The target is a TIGR03899 family protein from Photobacterium.

Target sequence: MTNKVESIDKPIENSRALGVLKTFTDSKNKMKSIAEKYAIDGEINNTQERTLKERLQVRLQKKQQQEQSNLEQIIKQAYNQCNDETARDPDPDWLVRFIEMAQQIHTPSMQKLWAKILKQEIIQPGSVSLRTLKILLSMTHREAALFQKSPDSYLLHW

Starting nanobody, numbered sequentially along the chain: EVQLVESGGGLVQAGGSLRLSCAASGFTSNDYVMYWYRQAPGKEREWVAAILSGGITFYADSVKGRFTISRDNSKNTVYLQMNSLKPEDTAVYYCNVKQFSESDTLESYWGQGTQVTVSS

This is the structural model for those sequences.
Amino acid sequence: MTNKVESIDKPIENSRALGVLKTFTDSKNKMKSIAEKYAIDGEINNTQERTLKERLQVRLQKKQQQEQSNLEQIIKQAYNQCNDETARDPDPDWLVRFIEMAQQIHTPSMQKLWAKILKQEIIQPGSVSLRTLKILLSMTHREAALFQKSPDSYLLHW
Amino acid sequence: EVQLVESGGGLVQAGGSLRLSCAASGFTSNDYVMYWYRQAPGKEREWVAAILSGGITFYADSVKGRFTISRDNSKNTVYLQMNSLKPEDTAVYYCNVKQFSESDTLESYWGQGTQVTVSS
């Protein structure tokens, strides 16, 4: 689908005309971008005015907001899957560990799986071990495919 | 050592059914996850279904409602019941198991694959 007839010839802005700087992706620019995203750029940003303590606070707030969002998506899906089944109390230690792991789950399809696990655990505690959750935490759909193609990690052909 | 042997593939007409089996040996615990994957000619391998300890199942959208993964713990065998098959389901189907070793390394084991061909 390469024949889109959007015949706009007006310059969009300097960012496209100066695409060399905006689209340049060398390792130092990528590293700076990562450092800025996580507010850990204090030793490489000559215009940085925030203190170490202020940068730490920004990083922690961003982390906490993402973790909260992940958990709320998982809880929403788990709640929506319930059909008034008889509920039981999960092991409190299991639940604490579940929450710690689940807050890291960004991918919607994996969030759906983790929601199903939580629902099953309140219906019948002991359905999924913490070790099984650890397996799931180490895998995303895309990372699972990458691990399959990495000869350094596993011997899979036999 | 974990070993996986798939069986049950074959030729079937569209709308038909097949049941694949994956016999597993060499496990000493139930702390592993079993998966089915498939690979059509010229395409990348894709995930189809998974079954966890405790029997929780999860499916790719393309097979949900048509395929059912199940497990018989007494035989260490995982099944994939495939109903309402379509020509698009034609592929080599692979069983996969993932577990953590005692050294905390993620291990992944694959079977040899079984061919499923769905004709119109």

All structures and binding changes here come from computer predictions of each variant's interface, not from measurements.

## Candidate 1

Can I order T57L with L106T without expecting to lose binding? No, binding likely drops against the starting design, the current lead. The binder's T57 (CDR2) makes a backbone hydrogen bond to target K116, and its L106 (CDR3) rests against target Y154. The variant cannot be placed reliably, and neither edit can be singled out.

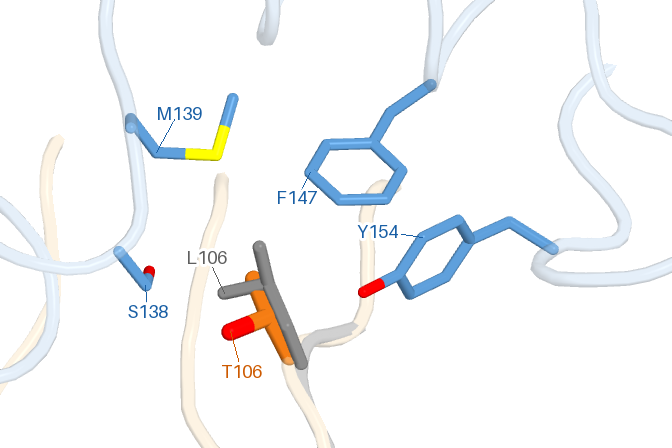
L106T on the lead's pose near target S138, M139, F147 and Y154, with the old side chain gray, the new one orange and target residues blue. Only one of the repeated predictions is pictured each time, with dashes for its possible hydrogen bonds; only those that persist from model to model count as bonds in the text.

## Candidate 2

True or false: L52D is predicted to bind less tightly than the current lead? True, predicted binding weakens. The binder's L52 (CDR2) nestles among target I117, V128, T132 and L136. Aspartate leaves no dependable pose, probably because burying a charge in this largely hydrophobic patch is costly.

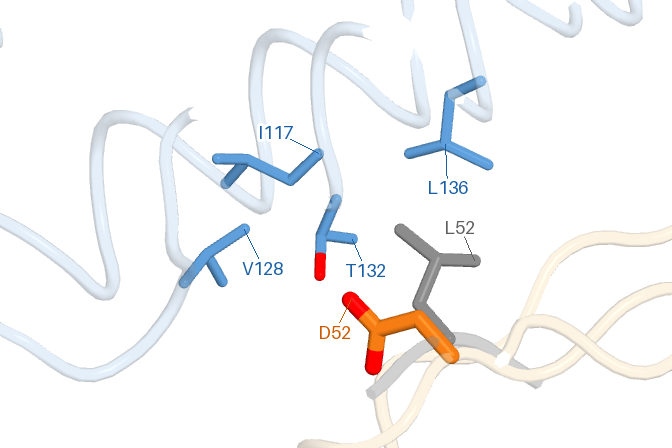
L52D with target I117, V128, T132 and L136.

## Candidate 3

Up, down or flat: how does F100I affect predicted binding? Flat, so the lead stays. In CDR3, isoleucine keeps phenylalanine's packing against target K134 and I135, and the shifted pose adds a backbone hydrogen bond to R131. An aromatic ring seems dispensable here.

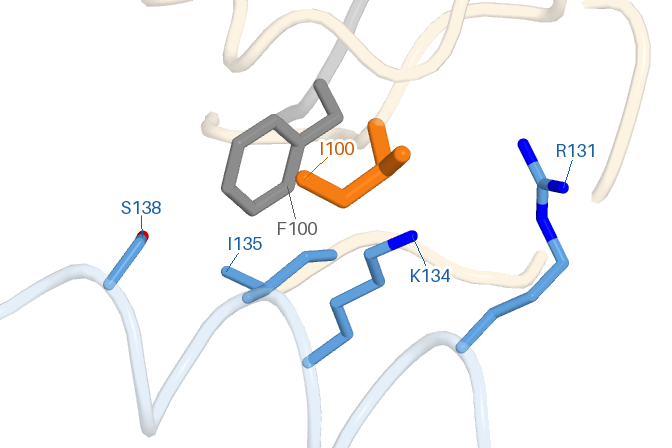
F100I with target R131, K134, I135 and S138.

## Candidate 4

Would D31E, L52N and L106F together be expected to bind better or worse than the current lead? Worse. The binder's D31 (CDR1) hydrogen-bonds to target S129 and leans on R131, while its L52 and L106 supply hydrophobic packing. No convincing pose emerges. Polar asparagine may suit the patch around 52 poorly, but the other edits could also contribute.

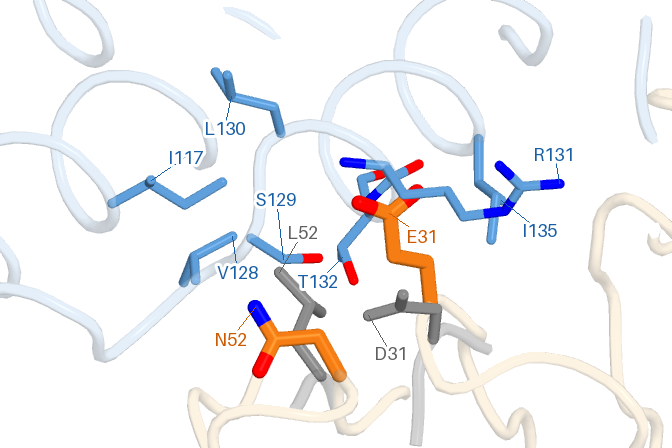
L52N and D31E on the lead's pose near target I117, V128, S129, R131 and T132.

## Candidate 5

True or false: V33M, L106I and S108H would boost predicted affinity? False; it goes down. The binder's V33 (CDR1) sits against target I135, its L106 meets Y154, and its S108 (CDR3) grazes L155 and L156. The variant's placement is too uncertain to reveal a cause.

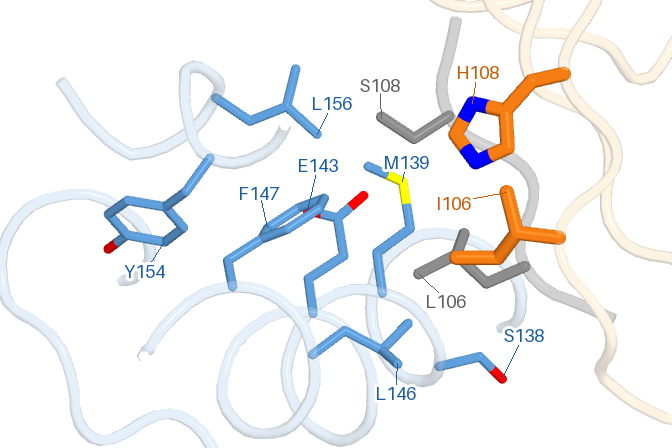
L106I and S108H near target M139, F147, Y154 and L156.

## Candidate 6

Does L52F with F100W favour or disfavour modelled binding? It disfavours binding. Both edits enlarge binder side chains that already contact the target, L52 around I117 and V128, and F100 at K134 and I135. Crowding could explain the lack of a credible pose, though neither edit is tested alone.

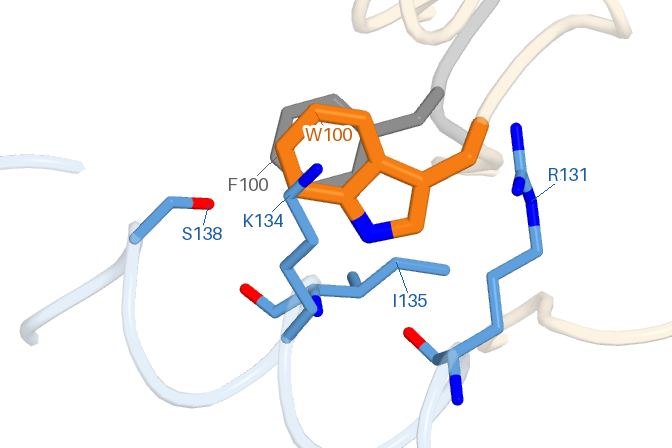
F100W on the lead's pose near target R131, K134, I135 and S138.

## Candidate 7

Can I order Y35F without expecting to lose binding? Yes, binding should improve, and this becomes the current lead. Tyrosine in CDR1 only brushes target L136, whereas phenylalanine packs against M139. Removing the hydroxyl plausibly suits this nonpolar surface. As the pose shifts, binder D61 gains a salt bridge to target K112, and binder L52 loses contact with L136.

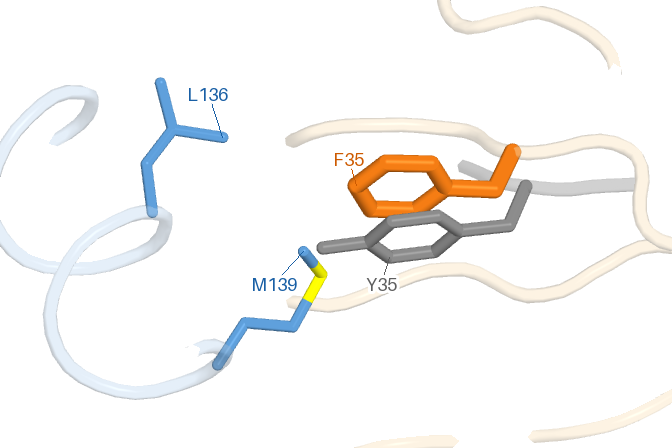
Y35F with target L136 and M139.

## Candidate 8

True or false: Y32G, F58Q and F100Y together are predicted to bind less tightly than the current lead? False; predicted binding tightens, and all three carry forward. Binder F58 (CDR2) lies against target S109, K112 and L113. Glutamine retains L113 and hydrogen-bonds to K116 and the S109 backbone, which may suit this partly polar spot. Binder Y100 still covers target K134 and I135, while position 32 (CDR1) stays marginal.

In the shifted pose, binder D31 and S53 gain hydrogen bonds to target T132 and S127, respectively, while D61's salt bridge disappears. The credit belongs to the combination.

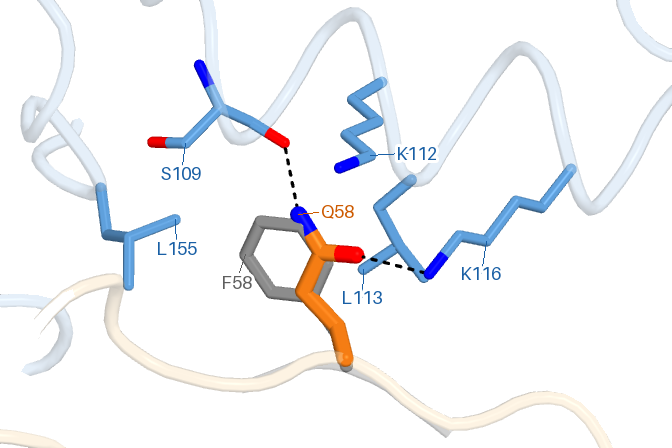
F58Q near target S109, K112, L113 and K116, with the old binder laid onto the new pose.

## Candidate 9

Up, down or flat: how does S53K affect predicted binding? Up, giving a new lead. Serine in CDR2 hydrogen-bonds to the backbone of target S127, yet lysine makes no lasting contact. The benefit may be indirect: the binder repositions, bringing its framework W47 against target M110 and M139, and its Q58 against S109.

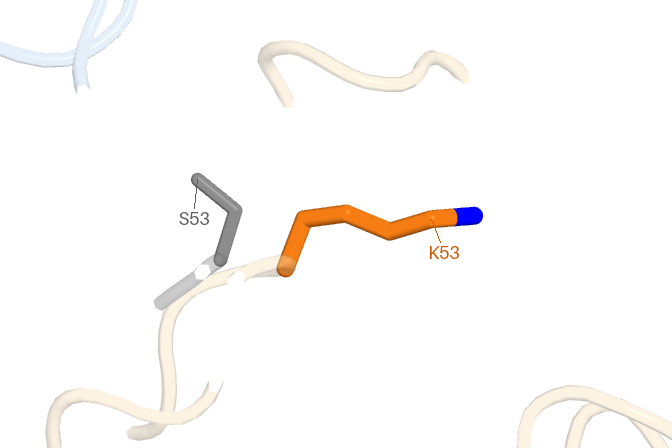
S53K, with the old binder laid onto the new pose and no target residue close enough to draw.

## Candidate 10

Would F35Y, Q58F and E107Y together be expected to bind better or worse than the current lead? Far worse. Binder Y35 still meets target M139, but F58 keeps only packing, giving up glutamine's hydrogen bonds to S109 and K116. Position 107 (CDR3) has no stable contact either way. The pose moves, and binder Y37 and W47 lose their packing on target E143 and M110, respectively. Undoing two adopted edits may explain the drop, though E107Y could contribute.

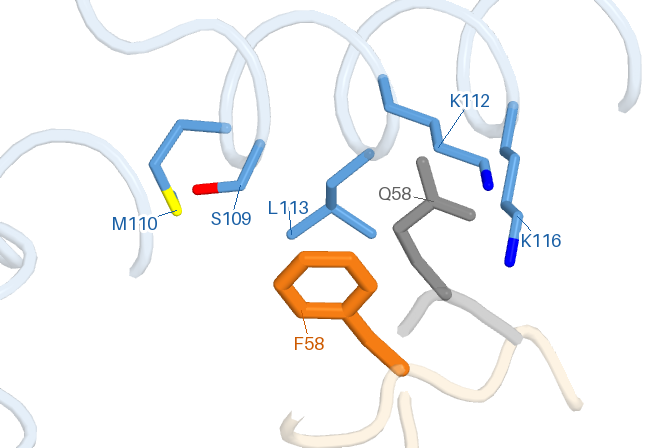
Q58F with target S109, M110, K112, L113 and K116.

## Candidate 11

True or false: T57S with E102D would boost predicted affinity? True, it goes up, and both edits join the lead. Binder S57 preserves the backbone hydrogen bond to target K116. In CDR3, E102 has no consistent partner, and D102 only skims target R131. The pose shifts, but these contacts do not explain the gain.

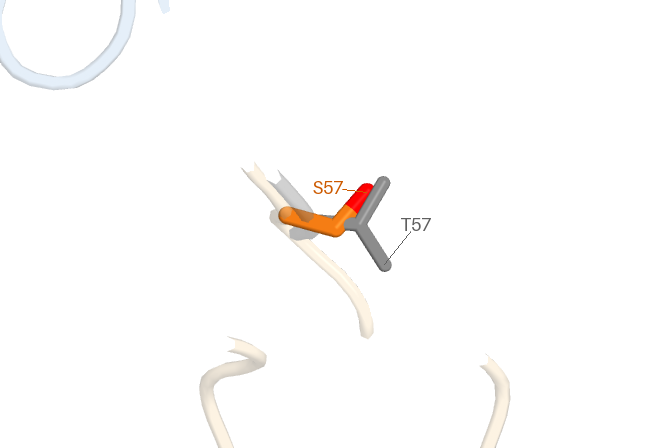
T57S, with no target residue close enough to draw.

## Candidate 12

Does the combination of F35R, L52D and S108T favour or disfavour modelled binding? It strongly disfavours binding. Binder F35 now covers target I135 and M139, L52 fills its hydrophobic patch, and S108 just reaches target F147. No reliable pose remains. Charges at two nonpolar sites are the likely trouble, and L52D has already lowered predicted binding alone.

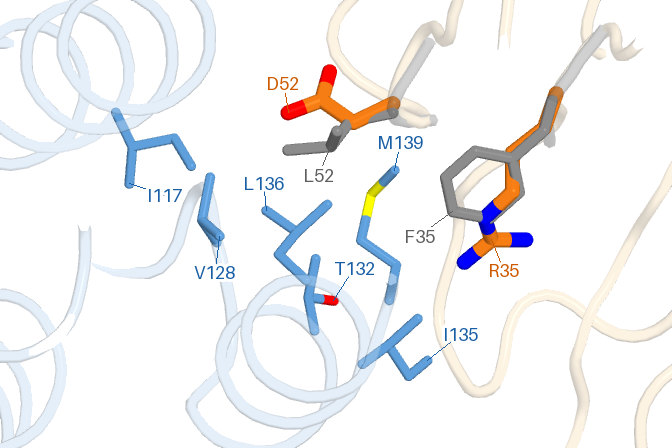
F35R and L52D on the lead's pose near target I117, V128, T132, I135, L136 and M139.

## Candidate 13

Can I order I56N without expecting to lose binding? No, binding likely drops sharply. Binder I56 (CDR2) packs against target K116, I117 and Q120. With asparagine, the complex cannot be modelled with confidence. Lysine and glutamine have carbon-rich stems, so this surface probably rewards a hydrophobic partner despite its polar tips.

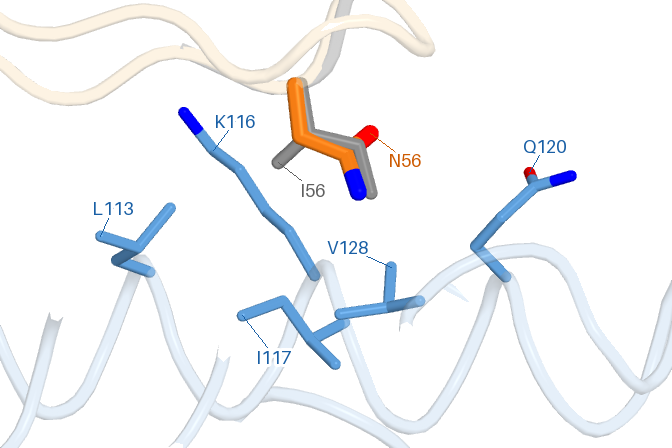
I56N on the lead's pose near target L113, K116, I117, Q120 and V128.

## Candidate 14

True or false: D31S, S101D and L106F together are predicted to bind less tightly than the current lead? True, predicted binding falls. Binder S31 keeps its contacts with target R131 and T132 but loses the hydrogen bond to S129. In CDR3, D101 lacks serine's backbone hydrogen bond to target R131, and position 106, by now peripheral, stays so. The shifted pose also pulls binder Y37 off target T140 and E143. Any of these losses could matter.

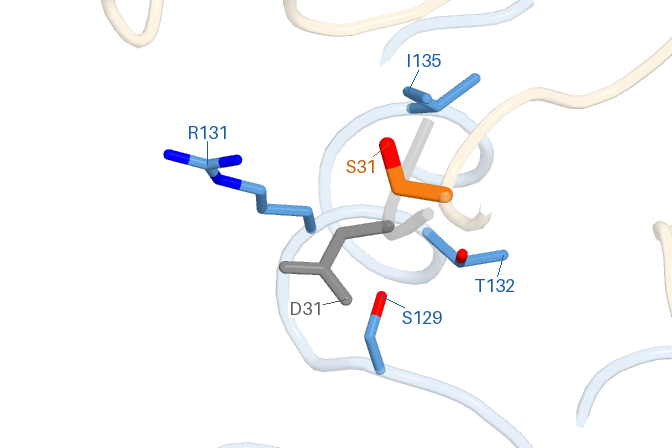
D31S with target S129, R131, T132 and I135.

## Candidate 15

Up, down or flat: how does Y100V with E107F affect predicted binding? Down, by a lot. Binder Y100 spans target R131, K134 and I135, whereas valine reaches only I135. Position 107 still finds no regular partner. The pose changes, and binder Y37, R45 and W47 lose hydrogen bonds to the backbone of target T140, E143 and H141, respectively. Isoleucine was tolerated at 100 earlier, so valine may simply be too short, though E107F could share the blame.

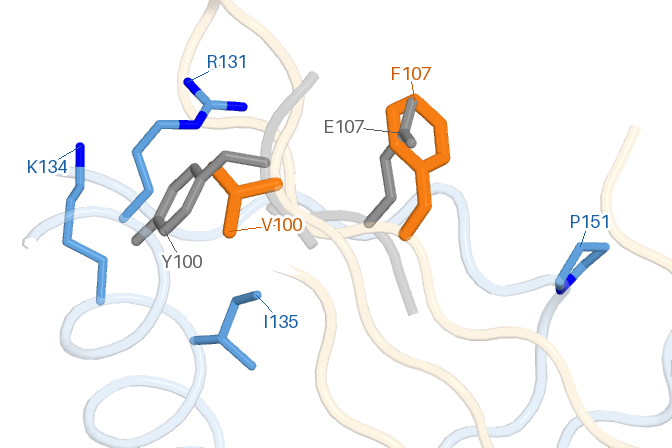
Y100V and E107F near target R131, K134, I135 and P151.

## Candidate 16

Would D31N, Y100E and L106K together be expected to bind better or worse than the current lead? Much worse. Binder N31 loses the hydrogen bond to target S129, E100 retains only R131, and K106 merely brushes S138. In the altered pose, binder F35 also leaves target I135. Reduced hydrophobic cover of I135 is a plausible cause, but no edit is isolated.

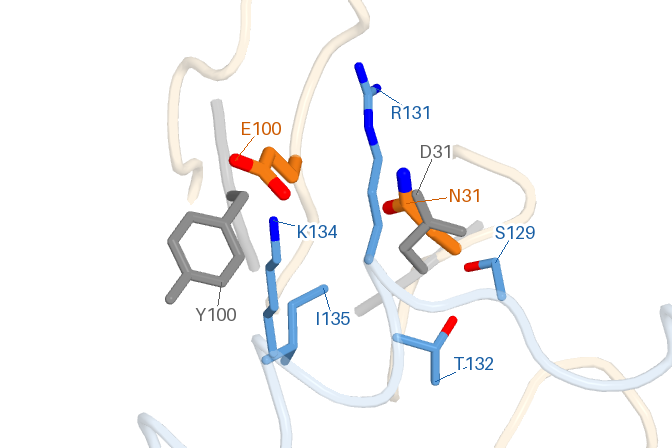
D31N and Y100E with target S129, R131, T132, K134 and I135.

## What the target wants

The best design is candidate 11, carrying Y32G, Y35F, S53K, T57S, F58Q, F100Y and E102D. It has a confidently modelled interface and is predicted to bind far better than the start.

Final sequence: EVQLVESGGGLVQAGGSLRLSCAASGFTSNDGVMFWYRQAPGKEREWVAAILKGGISQYADSVKGRFTISRDNSKNTVYLQMNSLKPEDTAVYYCNVKQYSDSDTLESYWGQGTQVTVSS

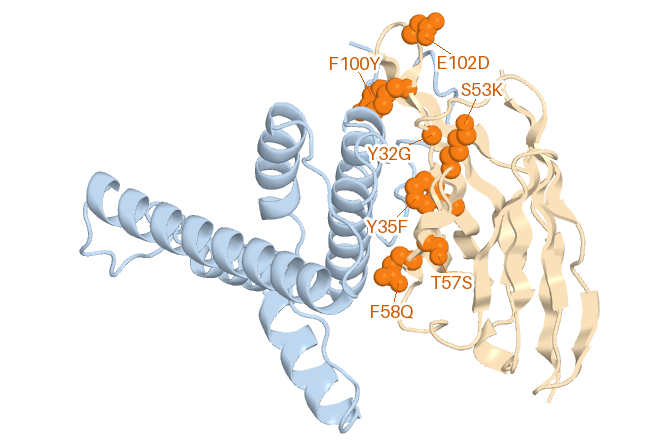
The final complex, with the target pale blue, the binder pale orange and side chains that differ from the start as orange spheres.

The predictions favour a hydrophobic centre: binder L52 and I56 around target I117, and binder V33 and F35 across target I135, L136 and M139. Single edits give the clearest support for leucine at 52, isoleucine at 56 and phenylalanine at 35. Position 100 appears to need a fairly large, uncharged side chain spanning target K134 and I135.

Around that centre, the predictions favour polar partners, though the evidence comes from combined edits. Binder D31 hydrogen-bonds to target S129 and Q58 to the S109 backbone, while S57 and S101 use their backbones to hold target K116 and R131.

The final model also relies on the framework, which was never edited. Binder Y37, R45 and W47 hydrogen-bond along the target's T140–E143 loop, and W47 packs against M110 and M139. Salt bridges join binder E44 to target R142 and, from CDR3, binder K98 to target E143 and binder D104 to target R131.

Above all, the predictions argue against aspartate at 52 and asparagine at 56. More tentatively, they discourage extra bulk at 52, charge at 35, a short or acidic residue at 100, aromatics at 107, and edits that pull the framework off the target's loop.